Substitutions in a nanobody against a bacterial VOC family protein

The target is a bacterial VOC family protein.

Target sequence: MAIVNTAKITPFLWFEKDGREAAEYYTSIFPGSRILSDNGMVTNFELSGQRMAILTAGPHHPFNDAISFYVDCRDQEEVDRYWDRFIDDGGTESMCGWLQDRYGVRWQLIPQALIRLTNDPDPARAKRVVGAMLRMKRIVVRDLEQAYKDPS

Starting nanobody, numbered sequentially like the target: QVQLQESGGGLVQAGGSLRLSCAASGNISSFLVVGWYRQAPGKEREFVAGILGERSTFYADSVKGRFTISRDNAKNTVYLQMNSLKPEDTAVYYCAVSRKLGLYNPDYYDYWGQGTQVTVSS

Predicted structure:
């Protein structure tokens, strides 16, 4: 028997149009995702356990870089799978693991290695990893690990 | 619109020093990235130095230890101190600024200066 989980805080996205279609798109990408309800204006859904909502209400509030969805990717395979999906579906690459999808929503696809290596207590190692990341669009874990190891 | 104007270029002998300045018509503190690029004849424009945010500095390997980038937000100016200059440093030097996260990618810079020639004689 399912227990209903009620989130206290729900990201609520303003869409110009096609909010139900967008929710279906996102739920097709992330595991453990589903549409909860849709009344034509508000679409409620879950993305991997995160409660989400879309308001479809015209072109008045475009997305920008001020808010993004951070995806915790286990490894390079997960980064590549989500990155390729978003880009192949009409998204646009940006730097440092950022992209915007075909609706203009901003995503960060970040492997756990980046967080671990940039939080290293040795500031020289952490800075080398940041320097490597600053050269990337899609994050490449092997190149982060190389920068971490190689002081040159 | 922001306009950038480089100055301080010129002819210098190998081993010498120059200080480049880049004066901005707009508030440079509003940009995430400020940087210097250079272009030698027949070559692609290449990254020299950059500041991410207020104080995080990054340098091309070829200039590390010799060049220092700085910014003075009160004067709305970016500087490049170039020491121990080599003939290989001969190029037109451009300053640039961006609100985008893309320090090493020239396509991500929003505004570019006109350039200042630096010539290092052997």

All structures and changes in binding described here are computed predictions, with no measurement behind them.

Trial 1 introduces F58Y in CDR2 and K100W in CDR3, and predicted affinity is much higher. F58 lies against the target helix bearing K127, V130, G131 and L134, and tyrosine keeps these contacts except V130. K100 has no steady partner, whereas W100 packs against the target's D65 and W98 and hydrogen bonds to S94. An indole offers both a broad face and a hydrogen bond donor, which may explain the gain, although the two substitutions are not tested separately. This variant becomes the reference, the design on which further substitutions are made and against which they are judged.

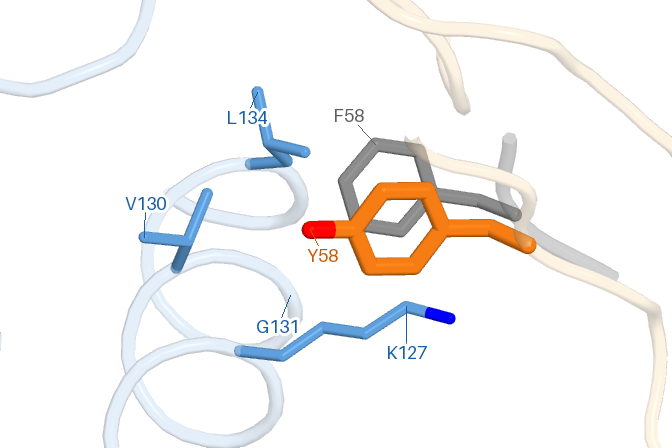
F58Y beside target K127, V130, G131 and L134, with the old side chain in gray, the new one in orange and target residues in blue. In every panel, a dashed line is a polar contact in that particular model; the description keeps to bonds found in a majority of the models.

Trial 2, L101V in CDR3, gives a much poorer predicted binder. L101 rests on C96 in a target loop, and with valine the complex has no reliable modelled arrangement. Valine is also hydrophobic, but it is shorter and branches next to the backbone, so reach or shape probably matters here. L101 stays.

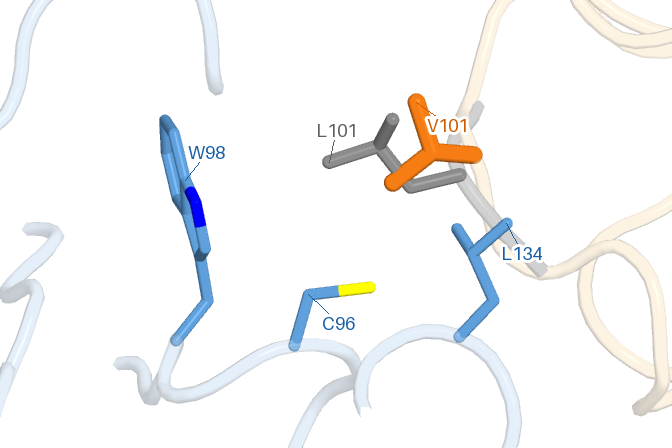
L101V with target C96, W98 and L134.

In trial 3, L101R+Y104S, both in CDR3, is expected to be a far weaker binder. In the reference, L101 contacts the target's C96, and Y104 lies against L134 and R135 on the helix. The variant cannot be placed with confidence. It brings a charge to a nonpolar contact and removes a large ring, and either could be responsible.

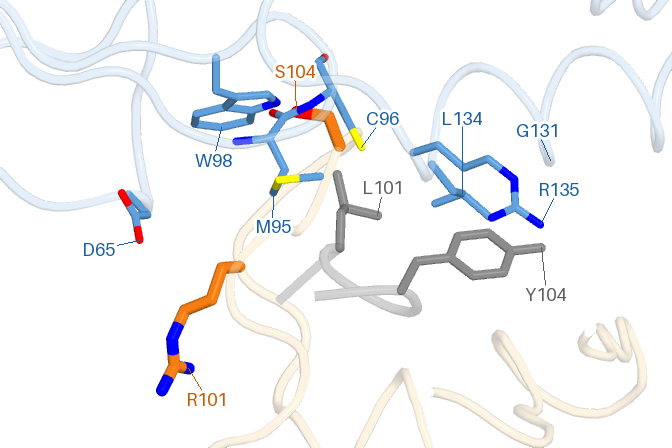
L101R+Y104S laid onto the earlier design's pose, near target C96, W98, L134 and R135.

Trial 4 makes S56L in CDR2, and predicted affinity is higher. Serine only grazes the target's K127, while leucine packs against it. Lysine carries its charge at the end of a hydrocarbon chain, and that chain plausibly gives leucine a nonpolar surface to rest on. L56 joins the reference.

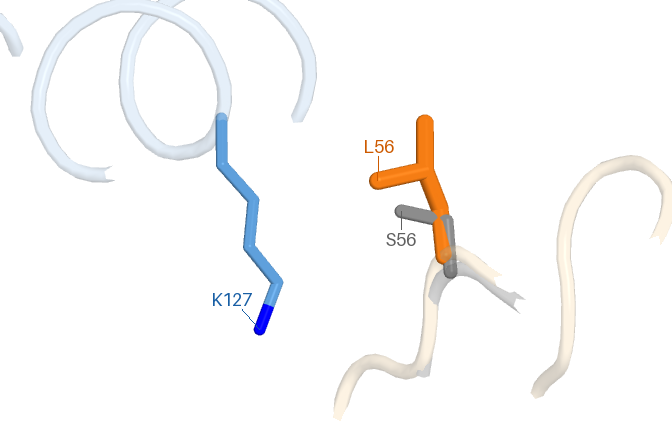
S56L next to target K127.

With Y58Q+Y104F in trial 5, predicted affinity is much lower. In the current reference, Y58 packs on the target's K127, G131 and L134 and also hydrogen bonds to the K127 backbone, while Y104 covers L134 and R135. No dependable binding geometry emerges for the variant. Losing the ring at 58 looks more drastic than losing the hydroxyl at 104, but the pair cannot show whether phenylalanine alone would be tolerated.

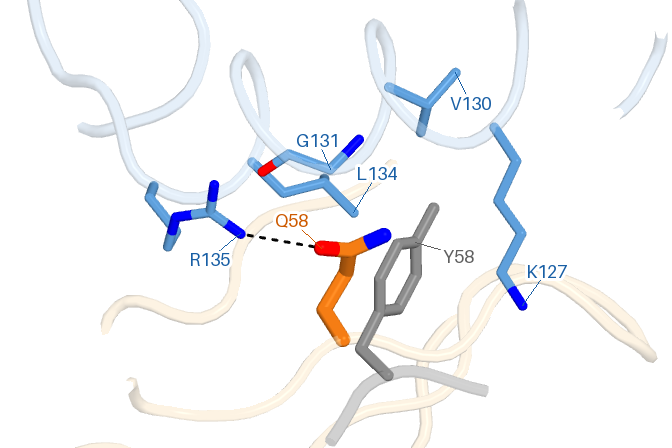
Y58Q with target K127, V130, G131, L134 and R135.

Trial 6 combines L103P+Y104E in CDR3 and yields a far poorer predicted binder. L103 has only a glancing contact with the target's L134, and the variant's position on the target is uncertain. Proline may constrain the loop, while glutamate gives up the ring that lies on L134 and R135. An acid near an arginine might seem attractive, but any such benefit fails to rescue this pair.

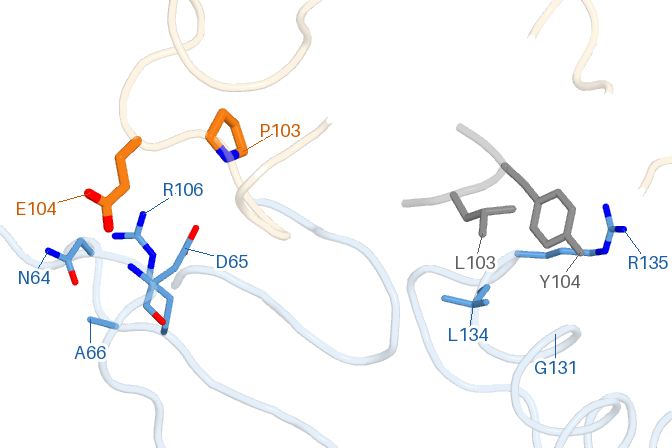
L103P+Y104E laid onto the earlier design's pose, near target D65, G131, L134 and R135.

For G102F in CDR3, trial 7, predicted affinity is far lower. The glycine just brushes M95 on a target strand, and phenylalanine leaves the model without a trustworthy complex. There may be no room for a ring, or the loop may need a backbone shape that glycine adopts easily. A residue that makes little contact is not necessarily free to change.

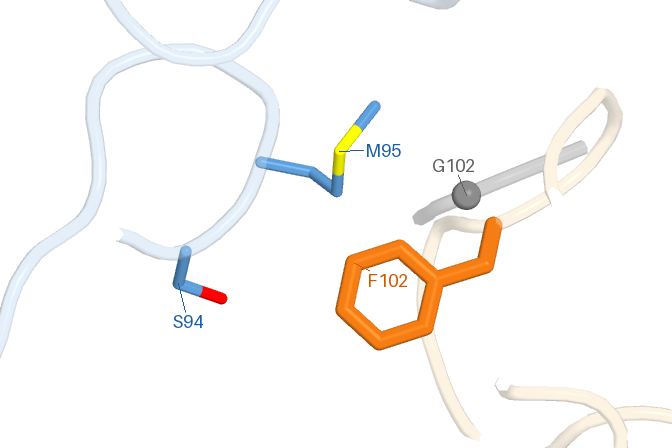
G102F beside target S94 and M95.

Trial 8 tests Y104T alone, and the variant is expected to be a much weaker binder. Tyrosine's packing on the target's L134 and R135 gives way to an unresolved binding mode. With no second substitution involved, this shows that position 104 matters in its own right. Threonine keeps a hydroxyl but probably lacks the reach and flat surface to cover both residues.

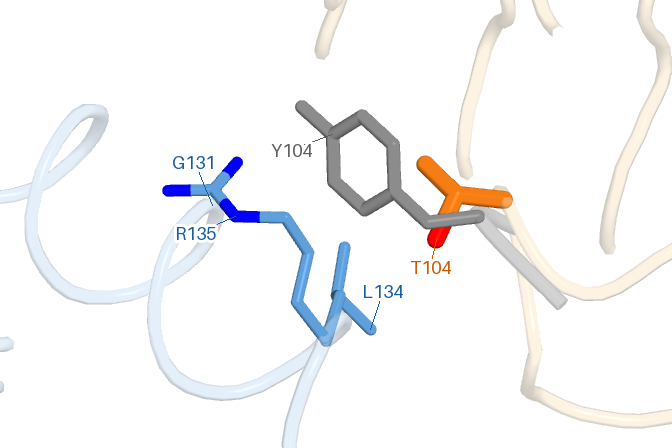
Y104T with target G131, L134 and R135.

Trial 9 pairs L52I in CDR2 with Y104L in CDR3, and predicted affinity is much lower. Both original residues pack on the target's L134, and Y104 also meets R135. The variant has no well-defined placement. Keeping both side chains hydrophobic is not enough, which suggests that shape matters around L134, though the loss cannot be assigned to either substitution.

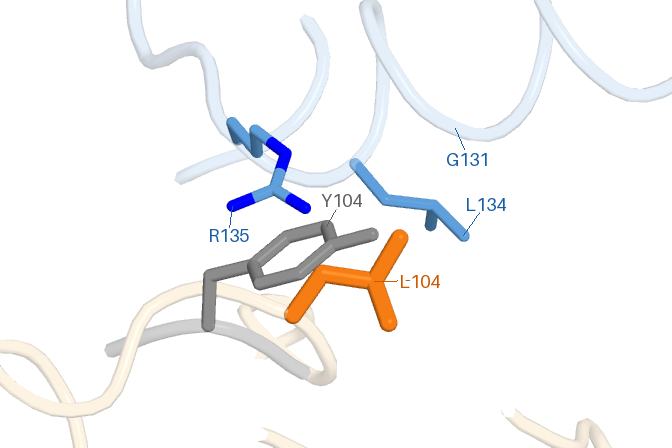
Y104L with target G131, L134 and R135.

Y58T+Y108R, in trial 10, is a much poorer predicted binder. Y58 supplies packing and a backbone hydrogen bond on the target helix, and Y108 in CDR3 lies on the target's M95. Replacing both leaves no credible model of the complex. Threonine is probably too short to do the work of Y58, and the separate effect of arginine is unknown.

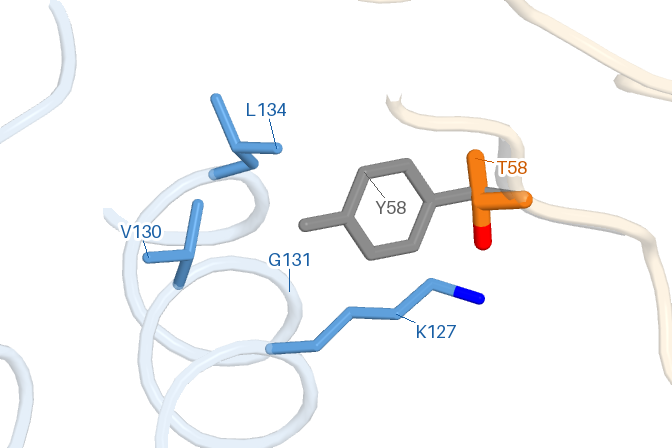
Y58T laid onto the earlier design's pose, beside target K127, V130, G131 and L134.

Trial 11 makes L56R, and predicted affinity is far lower. Leucine's packing on the target's K127 is lost, and arginine makes only a faint contact with V130. Repulsion between the two positive side chains is a reasonable inference. Of serine, leucine and arginine, the nonpolar residue fares best here, and L56 is retained.

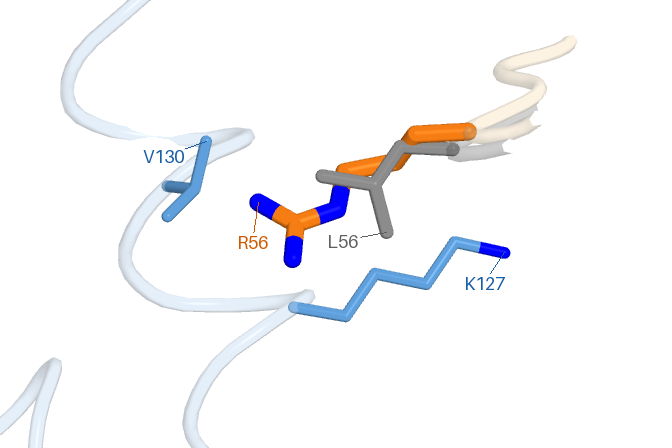
L56R near target K127 and V130.

In trial 12, Y58H is expected to be a far weaker binder. Where tyrosine packs along the target's K127, G131 and L134 and bonds to the K127 backbone, histidine yields no convincing bound structure. Its ring is smaller and more polar than that of tyrosine or the original phenylalanine. Because glycine has no side chain, G131 probably leaves a flat patch on the helix that a six-membered ring covers better.

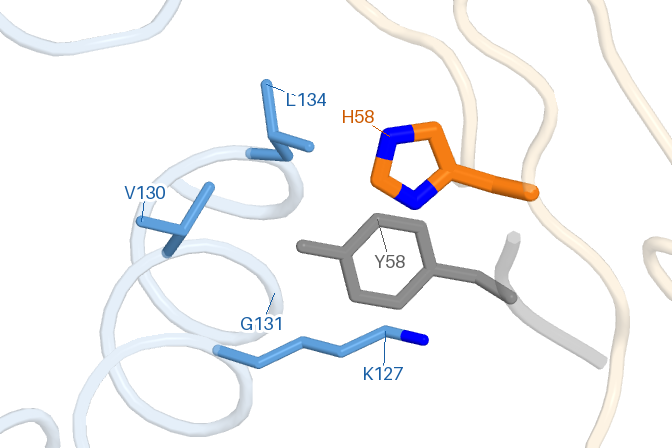
Y58H with target K127, V130, G131 and L134.

Trial 13, L101T, gives a poorer predicted binder. Leucine's packing on the target's C96 shrinks to marginal contacts with C96 and L134. As with valine, a short side chain branched near the backbone seems unable to fill the space. The contacts do not explain why the more polar threonine costs less than valine.

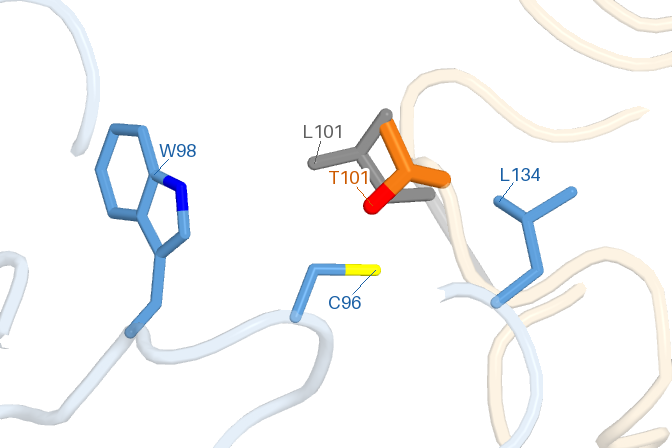
L101T with target C96, W98 and L134.

With G102I+Y104G in trial 14, predicted affinity is much lower. The substitutions add bulk where G102 skims the target's M95 and remove the side chain that packs on L134 and R135. The variant cannot be positioned reliably. Each position has already proved sensitive alone, so both may contribute.

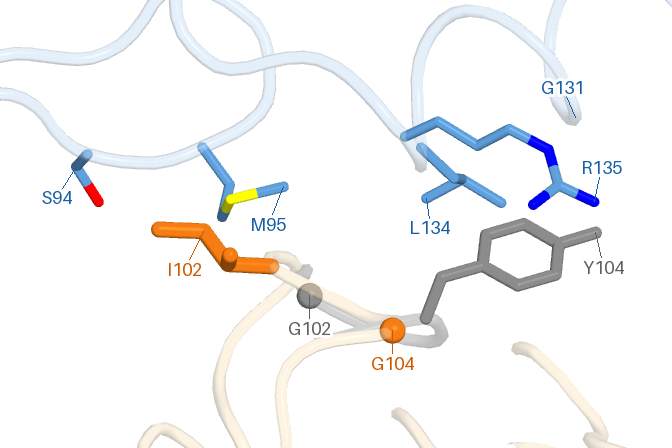
G102I+Y104G laid onto the earlier design's pose, near target S94, M95, L134 and R135.

Trial 15 introduces L52F, and the variant is expected to be a stronger binder. Leucine packs only on the target's L134, whereas phenylalanine keeps that contact and extends to V130. The larger ring appears to cover more of the helix's hydrophobic face. The nanobody's L101 also gains packing on the target's W98, perhaps through a small shift at the interface. F52 is carried into the reference.

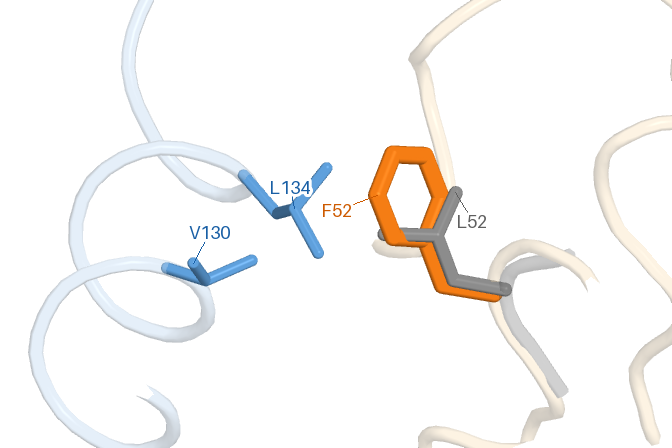
L52F against target V130 and L134.

Trial 16 makes L101F+Y108E, and predicted affinity is higher. F101 packs on the target's C96 and W98, as leucine does in the reference, and E108 keeps tyrosine's contact with M95. The partners are unchanged, so the contacts alone do not explain the gain. A ring at 101 may fit more fully against W98, in keeping with the poor results for shorter residues, but glutamate could also contribute. Both substitutions are kept.

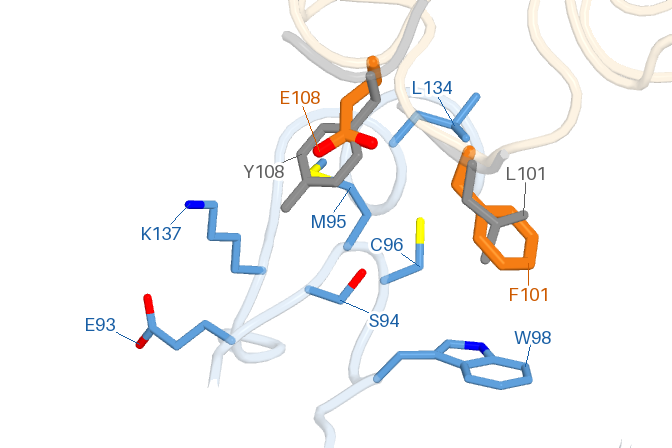
L101F+Y108E with target S94, M95, C96, W98 and L134.

The best design overall carries L52F+S56L+F58Y+K100W+L101F+Y108E. Its predicted affinity is much higher than that of the starting nanobody, and its interface is modelled with confidence.

Final sequence: QVQLQESGGGLVQAGGSLRLSCAASGNISSFLVVGWYRQAPGKEREFVAGIFGERLTYYADSVKGRFTISRDNAKNTVYLQMNSLKPEDTAVYYCAVSRWFGLYNPDEYDYWGQGTQVTVSS

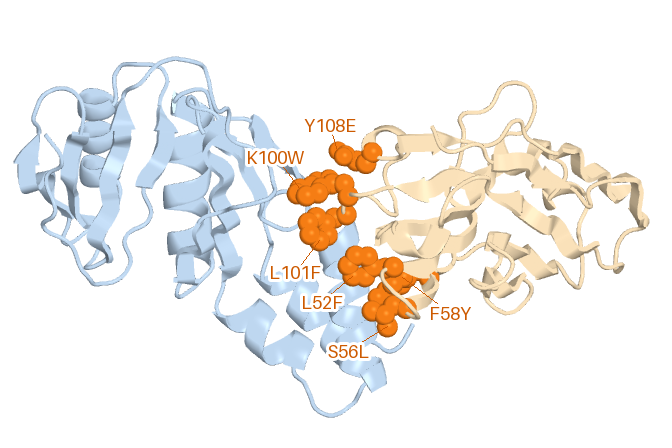
The whole final complex, with the target in pale blue, the nanobody in pale orange and side chains that differ from the start as orange spheres.

The predictions favor a binder that covers two areas of this target with large, mostly aromatic side chains. On the helix from K127 to R135, they favor phenylalanine at nanobody position 52 over V130 and L134, leucine at 56 along K127, and tyrosine at 104 against L134 and R135. Tyrosine at 58 packs on K127, G131 and L134 and, in the final model, hydrogen bonds to the backbone of K127 and G131. The nanobody's T57 keeps a backbone hydrogen bond to K127.

On the target's strands and loops, the favored design has tryptophan at 100, which packs on D65, M95 and W98 and hydrogen bonds to S94, and a large hydrophobic residue at 101 against C96 and W98. Position 108 can meet M95 without a ring. The support for W100, F101 and E108 comes only from paired substitutions. The predictions argue against a positive charge at 56, smaller or more polar replacements for the tyrosines at 58 and 104, short branched residues at 101, and bulk in place of G102.